Designing a minibinder for an HTH lysR-type domain-containing protein

The target is an HTH lysR-type domain-containing protein from unclassified Candidatus Bathyarchaeota, possibly a single domain of it. The site combines an exposed strand, a neighboring helix rich in hydrophobic side chains, and nearby loops and helices.

Target sequence: MRPRYKVWFETEEGYVLGPGTFNLLKMIERKGSLRLAAESLGMSYRYAWGLLKKVERHIGRPILRTFKGGSHGGGGATLTEEGRWLLEEYSKIMEAFSKISEEYEKTVGIKGGGT

Starting binder, 94 residues: DRAYQLIFNYTSKGHKLRLVIAVLFDEDEDEDSEEASKQFEDFLQRIEDKGEELAAEASDDPSSDDDVVESEITELSDDESEEAQKLLENYRFE

Modelled complex:
């Protein structure tokens, strides 16, 4: 059985960003919309919005930039430079730990590892 | 089931963060050997070493060459292990 793990960022004030918010940020980049991203992940819009506002409170900077209902009628969203920085830092960390987990699985002969 | 927690100081771009990893290891009866325990301890050590490396790389501040990343592998109590298991089960929501 492969080890299971969760990675997250905190500040001194508490939990900031983990796998759920990371996946939300990734999906926002793909969809260009908080609503579509939340739907794709099985989150309510309100819950997804709350996750992002929590991050912004702890970071002290916006991580999402929203647009009015422009040519596509539903409003859009893109990541700020801070949002992209968080996404990239977390992604690098997850890649590094995933490689170590894969090497451990080979050492102990775990079958069916991976997706 | 055993659970462990590692914490790294992760300061990057002027943000003082802590990088936390909780690891849950499911102990099967077949894996209760000295070799299996040693391999898992080596795994935890590799995680700690990589976390220290990543945190040091992110802290690209020449005036902070003494900012040593501090980490410690902590085995969680039974109550803390239950909390870690719940966190792992709710992975997709946070």
């Amino acid at each position: 059985m492969r080890p299971r793990y969760k990675v997250w960022f905190e500040t001194e004030e508490g939990y900031v960003l983990g796998p759920g918010t990371f996946n939300l940020l990734k999906m926002i980049e793909r969809k260009g919309s908080l609503r579509l991203a939340a739907e794709s992940l099985g989150m309510s819009y309100r819950y997804a919005w709350g996750l992002l506002k929590k991050v912004e409170r702890h970071i002290g900077r916006p991580i999402l930039r929203t647009f009015k209902g422009g040519s596509h009628g539903g409003g859009g969203a893109t990541l700020t430079e801070e949002g992209r920085w968080l996404l990239e830092e977390y992604s690098k960390i997850m890649e590094a730990f995933s490689k170590i987990s894969e090497e451990y699985e080979k050492t102990v002969g775990i079958k069916g590892g991976g997706t | 089931d055993r659970a462990y927690q590692l914490i790294f100081n992760y300061t990057s771009k002027g943000h003082k963060l802590r990088l936390v990893i909780a690891v849950l290891f499911d102990e099967d009866e077949d894996e209760d050997s000295e070799e299996a325990s040693k391999q898992f301890e080596d795994f935890l050590q590799r995680i700690e070493d990589k976390g220290e490396e990543l945190a040091a790389e992110a802290s690209d501040d020449p005036s902070s060459d003494d900012d040593v990343v501090e980490s410690e592998i902590t085995e969680l109590s039974d109550d803390e292990s239950e909390e870690a298991q719940k966190l792992l089960e709710n992975y997709r929501f946070e």

The binder's second strand pairs with the target backbone from R4 to E10. Its first helix lies along target I93 to V108, and its tail reaches target G18 to T21. All structures and binding outcomes here are computational estimates, and none has been measured. Each mutant is made from, and compared with, the current lead, meaning the best design so far. Substitutions are always in the binder.

1. Q: What do Q39→K and Y91→S do to the starting design? A: Predicted affinity is about the same. Binder K39 keeps the contact with target V108 and hydrogen bonds to the backbone of target T107. Serine, like tyrosine, touches target P19 and bonds to target G20 through its backbone, an interaction that needs no ring.

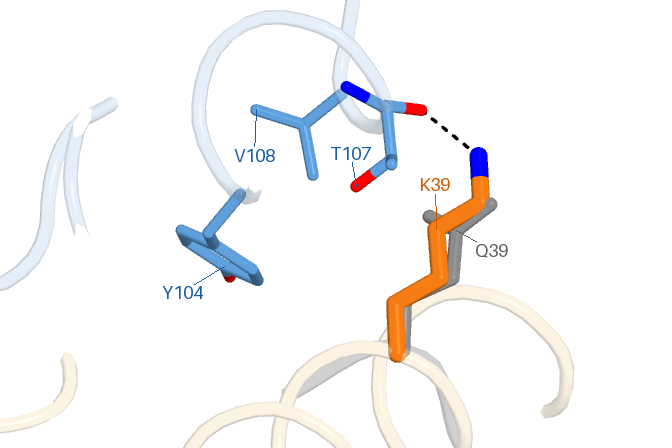
Q39→K near target Y104, T107 and V108, with the old side chain gray, the new one orange and target residues blue. In every panel, a dashed line is a polar contact in that particular model; the discussion ignores those that don't recur across predictions.

2. Q: How does the binder fare with L17→P and A22→L? A: It underperforms in silico. Both positions keep their target partners, F9 for the first and K6 and W8 for the second, but binder H15 loses target W85 and binder L88 loses target R4. Proline lacks a backbone NH and may strain the pairing strand, though its effect is not isolated.

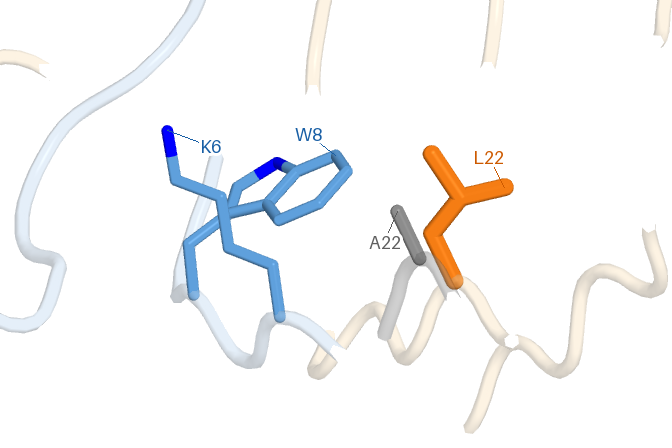
A22→L beside target K6 and W8.

3. Q: What follows from K13→R and R18→M? A: The mutant ties with the current lead in silico. Binder R13 stays against target W85 and adds salt bridges to target E81 and E82. Binder M18 gives up the salt bridge to target E10 but keeps the backbone bond and rests against target E10 and T11. The changes may offset each other, or each may matter little.

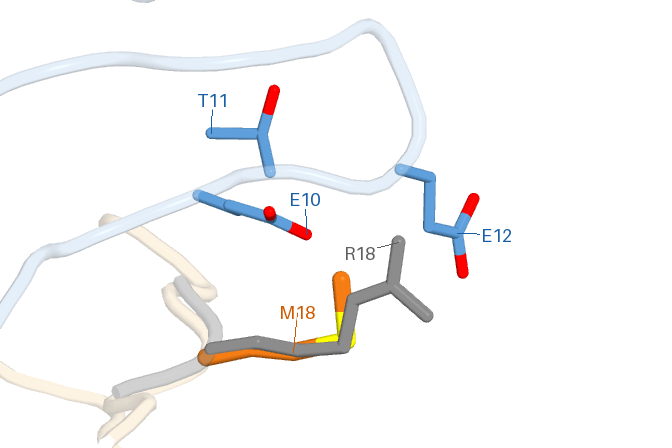
R18→M with target E10, T11 and E12.

4. Q: What about H15→Y with F43→M? A: Computed binding is essentially unchanged. Binder Y15 trades a hydrogen bond to target E82 for contact with target I59, keeping target W85. Methionine still reaches target P3 and Y104, but not I100 and S101, which phenylalanine also covers.

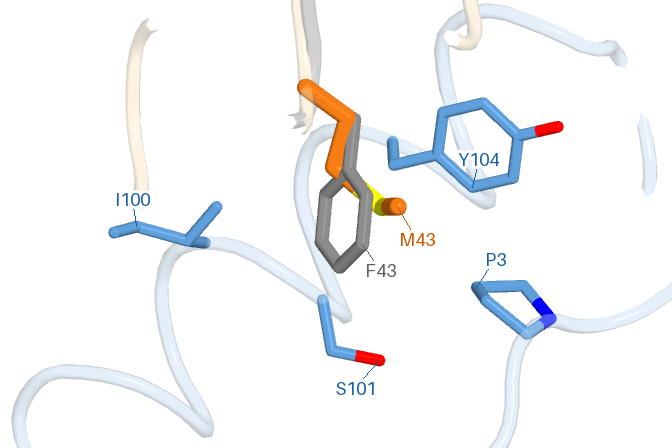
F43→M among target P3, I100, S101 and Y104.

5. Q: What happens with K13→F, F43→E, L87→F and R92→L? A: Predicted affinity is far lower. Binder E43 retains only target I100, and binder Y10 loses target F9 and I93. Added contacts, including binder F13 with target I59 and binder F87 with target W8, do not compensate, while binder L92 stays peripheral. A carboxylate in a largely nonpolar patch is a plausible cause, but the other substitutions may contribute.

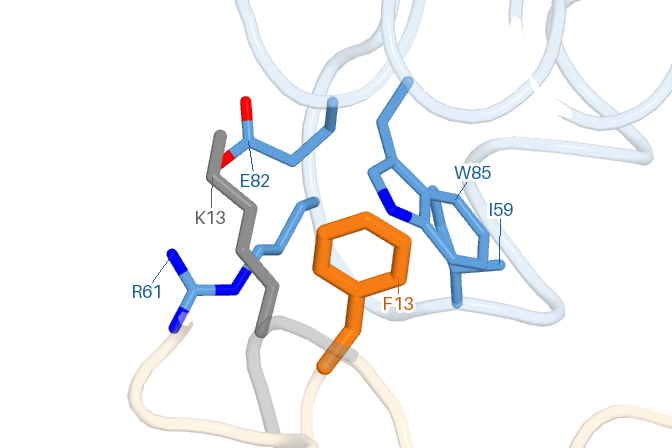
K13→F near target I59, R61, E82 and W85, with the old binder laid onto the new pose.

6. Q: How do A22→M and Y91→F compare with the current lead? A: They are computed to be neutral. Methionine keeps alanine's backbone bond to target K6 and its contact with target W8, suggesting room for a longer side chain. Binder F91 lets go of target P19 and G20, while binder F93 picks up target M43.

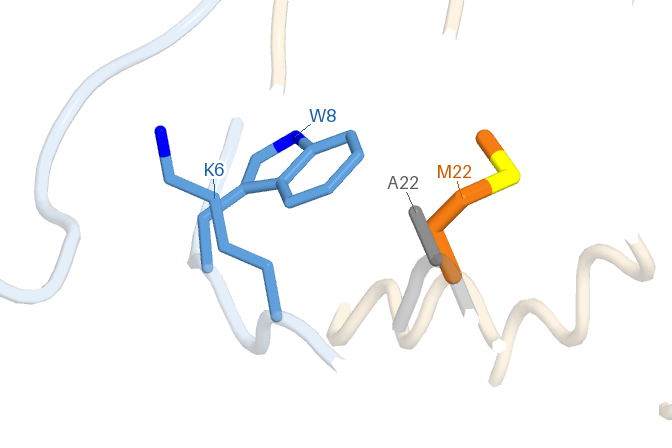
A22→M beside target K6 and W8.

7. Q: What is the effect of K16→Y and K50→R? A: Predicted affinity holds steady. Binder position 16 only grazes the target with either residue. Arginine lies across target A96, F97 and I100 just as lysine does, probably because both offer a long aliphatic stem.

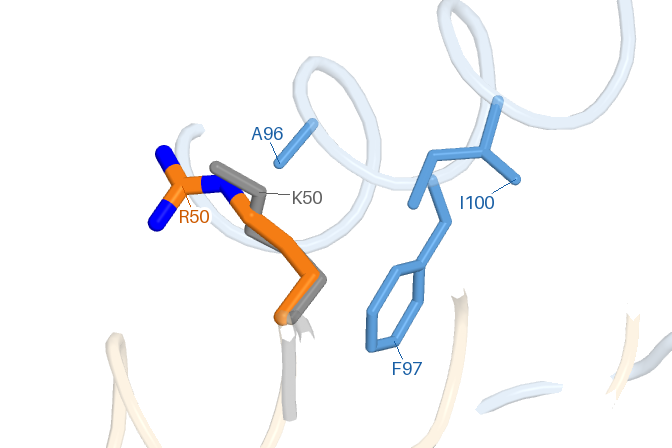
K50→R against target A96, F97 and I100.

8. Q: How do F40→Y, G51→K, L54→I and L87→W fare together? A: The set is computed to be unfavorable. Binder I54 adds target F97, binder W87 settles against target K6 and W8, and binder Y40 and K51 make little or no contact. Despite other gains, binder Y10, I21 and K50 lose target I93, Y5 and F97, respectively. The added bulk may disturb the existing hydrophobic fit.

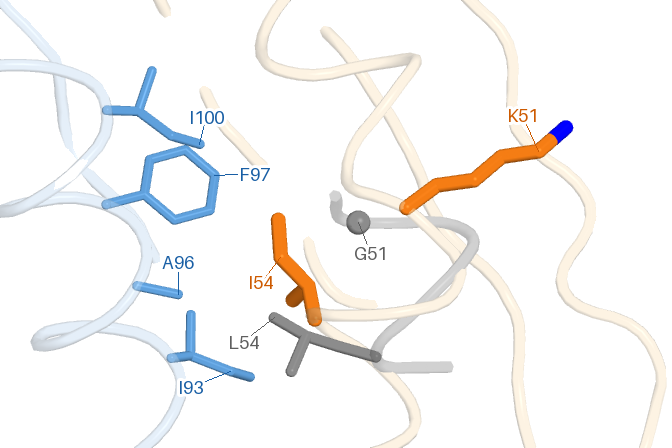
L54→I and G51→K near target I93, A96, F97 and I100.

9. Q: What comes of F40→S and R46→K? A: The mutant matches the current lead in silico. Binder position 40 remains marginal to the interface. Binder K46 still touches target I100 but lacks arginine's salt bridge to target E103, so that bridge appears dispensable here.

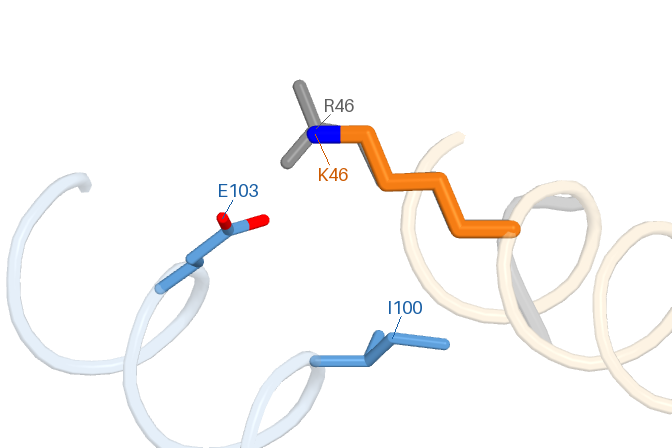
R46→K with target I100 and E103.

10. Q: What do R18→H and F93→M change? A: There is no appreciable shift in predicted affinity. Histidine drops the salt bridge to target E10 while preserving the backbone pairing. Methionine keeps the backbone hydrogen bond to target Y47. At both positions, the main chain may matter more than the side chain.

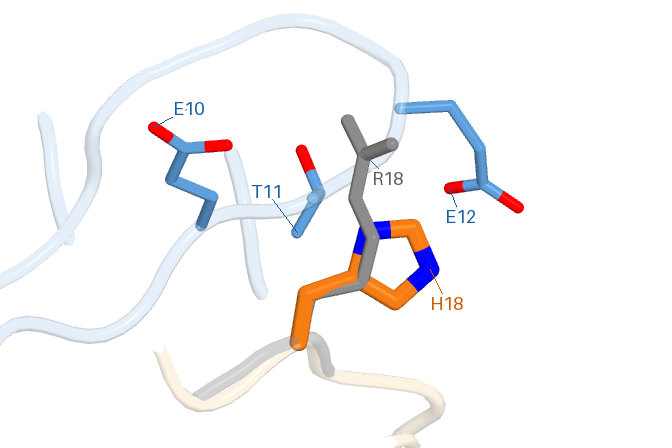
R18→H with target E10, T11 and E12.

11. Q: What results from Y10→M, F43→L, R46→K and A58→V? A: This mutant underperforms by a wide margin in silico. Binder M10 keeps target F9 but loses target I93 and the hydrogen bond to target E89. Binder L43 and I47 lose target I100, and binder K46 now only brushes it. Binder V58 gains contact with target W85 and E89. Since mutant 9 tolerates R46→K, the cost may lie in the combined losses along the target helix.

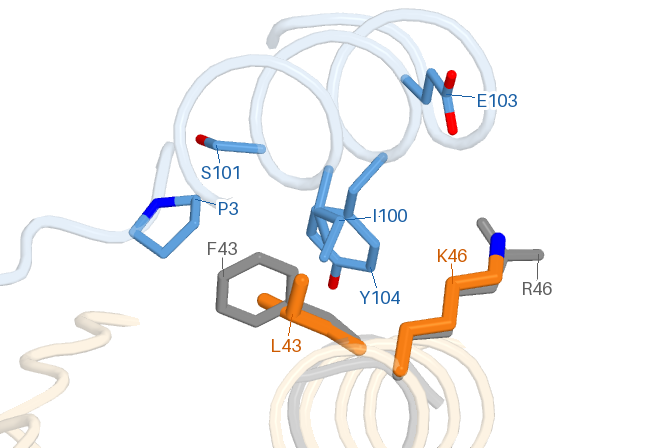
F43→L and R46→K among target P3, I100, S101, E103 and Y104.

12. Q: How does the binder respond to R18→I, V20→L, A22→Q and Q39→A? A: Computed binding stays level. The substituted strand residues keep their backbone bonds to target E10, W8 and K6, which fits a pairing that accepts varied side chains. The short binder A39 largely gives up glutamine's contacts with target T107 and V108.

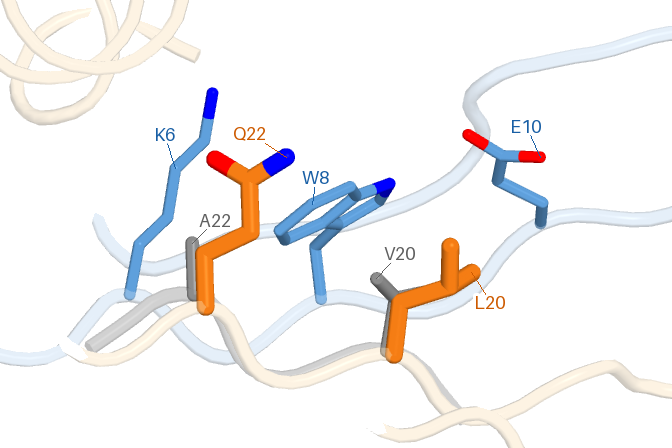
V20→L and A22→Q beside target K6, W8 and E10.

13. Q: What happens with L17→Y, I21→F, F43→L and E94→D? A: Predicted affinity is much lower. Binder Y17 leaves target F9 for T11, E82, W85 and L86, while binder F21 keeps isoleucine's partners. Binder L43 again loses target I100 and S101, and binder Y10 loses target E89 and I93. Binder D94 holds target T21 but releases Y15, G18 and G20. With losses so widespread, no single substitution can be blamed.

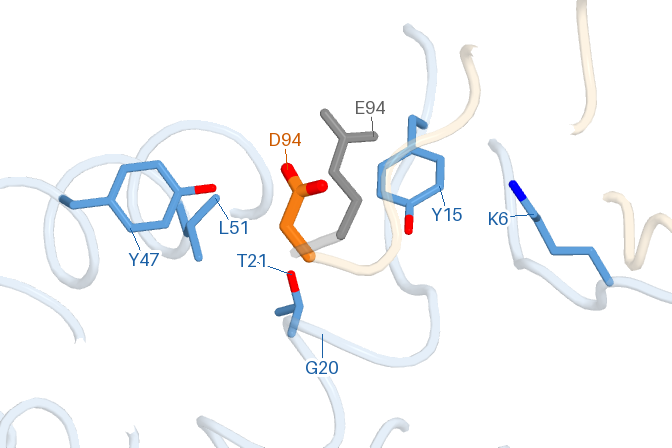
E94→D near target K6, Y15, G20, T21, Y47 and L51.

14. Q: What comes of K16→R, I47→F, L87→M and R92→Y? A: The mutant outperforms the starting design in silico and becomes the current lead, carrying all four substitutions forward. Binder F47 keeps target F97 and I100 and also reaches Y5, plausibly filling out an aromatic cluster. Formerly marginal positions engage, binder M87 with target K6 and W8, and binder Y92 with target P19, G20 and N23. Binder R16 stays peripheral, and binder E94 gains a salt bridge to target K54. The credit belongs to the set.

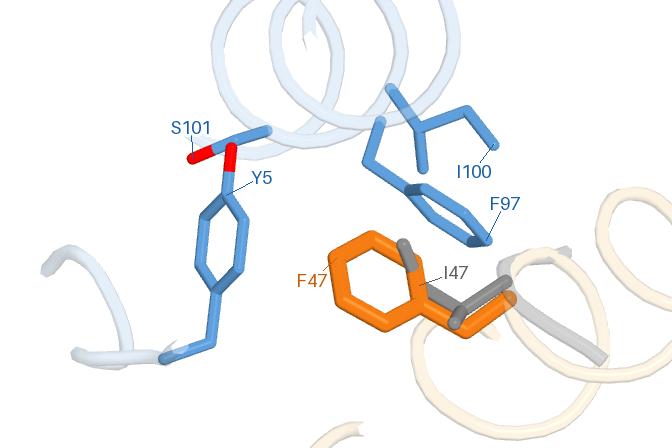
I47→F among target Y5, F97, I100 and S101.

15. Q: How do H15→E, A22→Q, Q39→V and F47→I fare? A: They are computed to be unfavorable, so the current lead stands. Binder E15 forms a salt bridge with target R61 but puts a negative charge near target E82, histidine's hydrogen-bond partner. Restoring binder I47 removes the contact with target Y5. Either could explain the drop, whereas binder Q22 keeps its contacts and binder V39 sits more closely against target Y104 and V108.

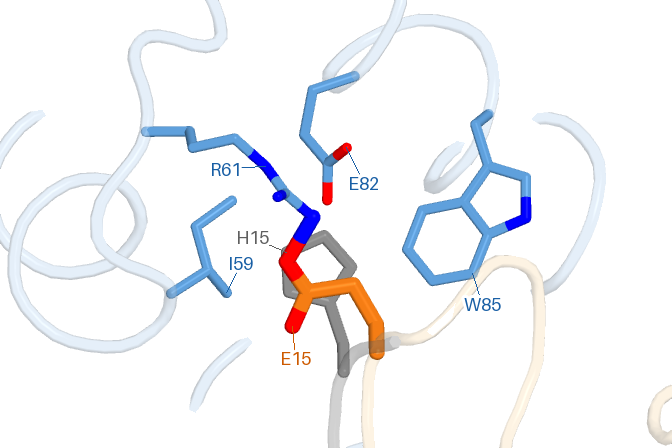
H15→E near target I59, R61, E82 and W85.

16. Q: What is the effect of L88→I and F93→L? A: Predicted affinity is higher, and both substitutions join the current lead. Binder I88 keeps target R4 and Y5 but leaves K6, while binder L93 meets target Y47 as phenylalanine does. Binder M87 trades its packing against target K6 for a backbone hydrogen bond to it, and binder N90 adds a similar bond. The end of the binder may seat better, though neither substitution is tested alone.

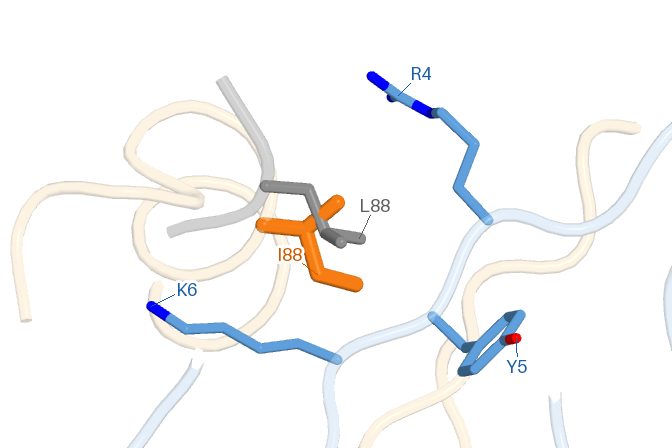
L88→I beside target R4, Y5 and K6.

The best design overall is mutant 16, which far outperforms the start in silico. It carries K16→R, I47→F, L87→M, L88→I, R92→Y and F93→L.

Final binder: DRAYQLIFNYTSKGHRLRLVIAVLFDEDEDEDSEEASKQFEDFLQRFEDKGEELAAEASDDPSSDDDVVESEITELSDDESEEAQKMIENYYLE

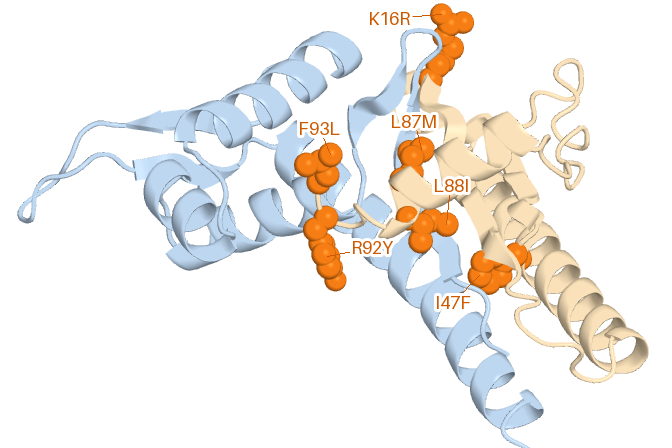
The final complex, with the target pale blue, the binder pale orange and side chains that differ from the start as orange spheres.

Against this target, the predictions favor an intact strand whose backbone at binder positions 18, 20, 22 and 24 pairs with target E10, W8, K6 and R4. Side chains at 18, 20 and 22 can vary. Alongside, they favor hydrophobic binder residues such as Y10, L17, L19, I21, F43, F47 and L54 over target P3, Y5, V7, F9, I93, F97, I100 and Y104, with lysine or arginine at binder position 50. Toward the tail, the favored binder combination is nonpolar M87, I88 and L93, aromatic Y92, and acidic E94 near target K54.

The predictions argue against proline in the pairing strand, an acid at binder position 15, and combinations that pull binder Y10 away from target I93. Binder position 43 deserves care, since glutamate or leucine appears there in every large predicted loss. Yet a mutant with methionine loses the same contacts there as leucine and holds level, so those contacts alone do not explain the losses. Salt bridges to target E10 and E103 appear optional. Because every mutant combines substitutions, these preferences for individual positions remain inferences.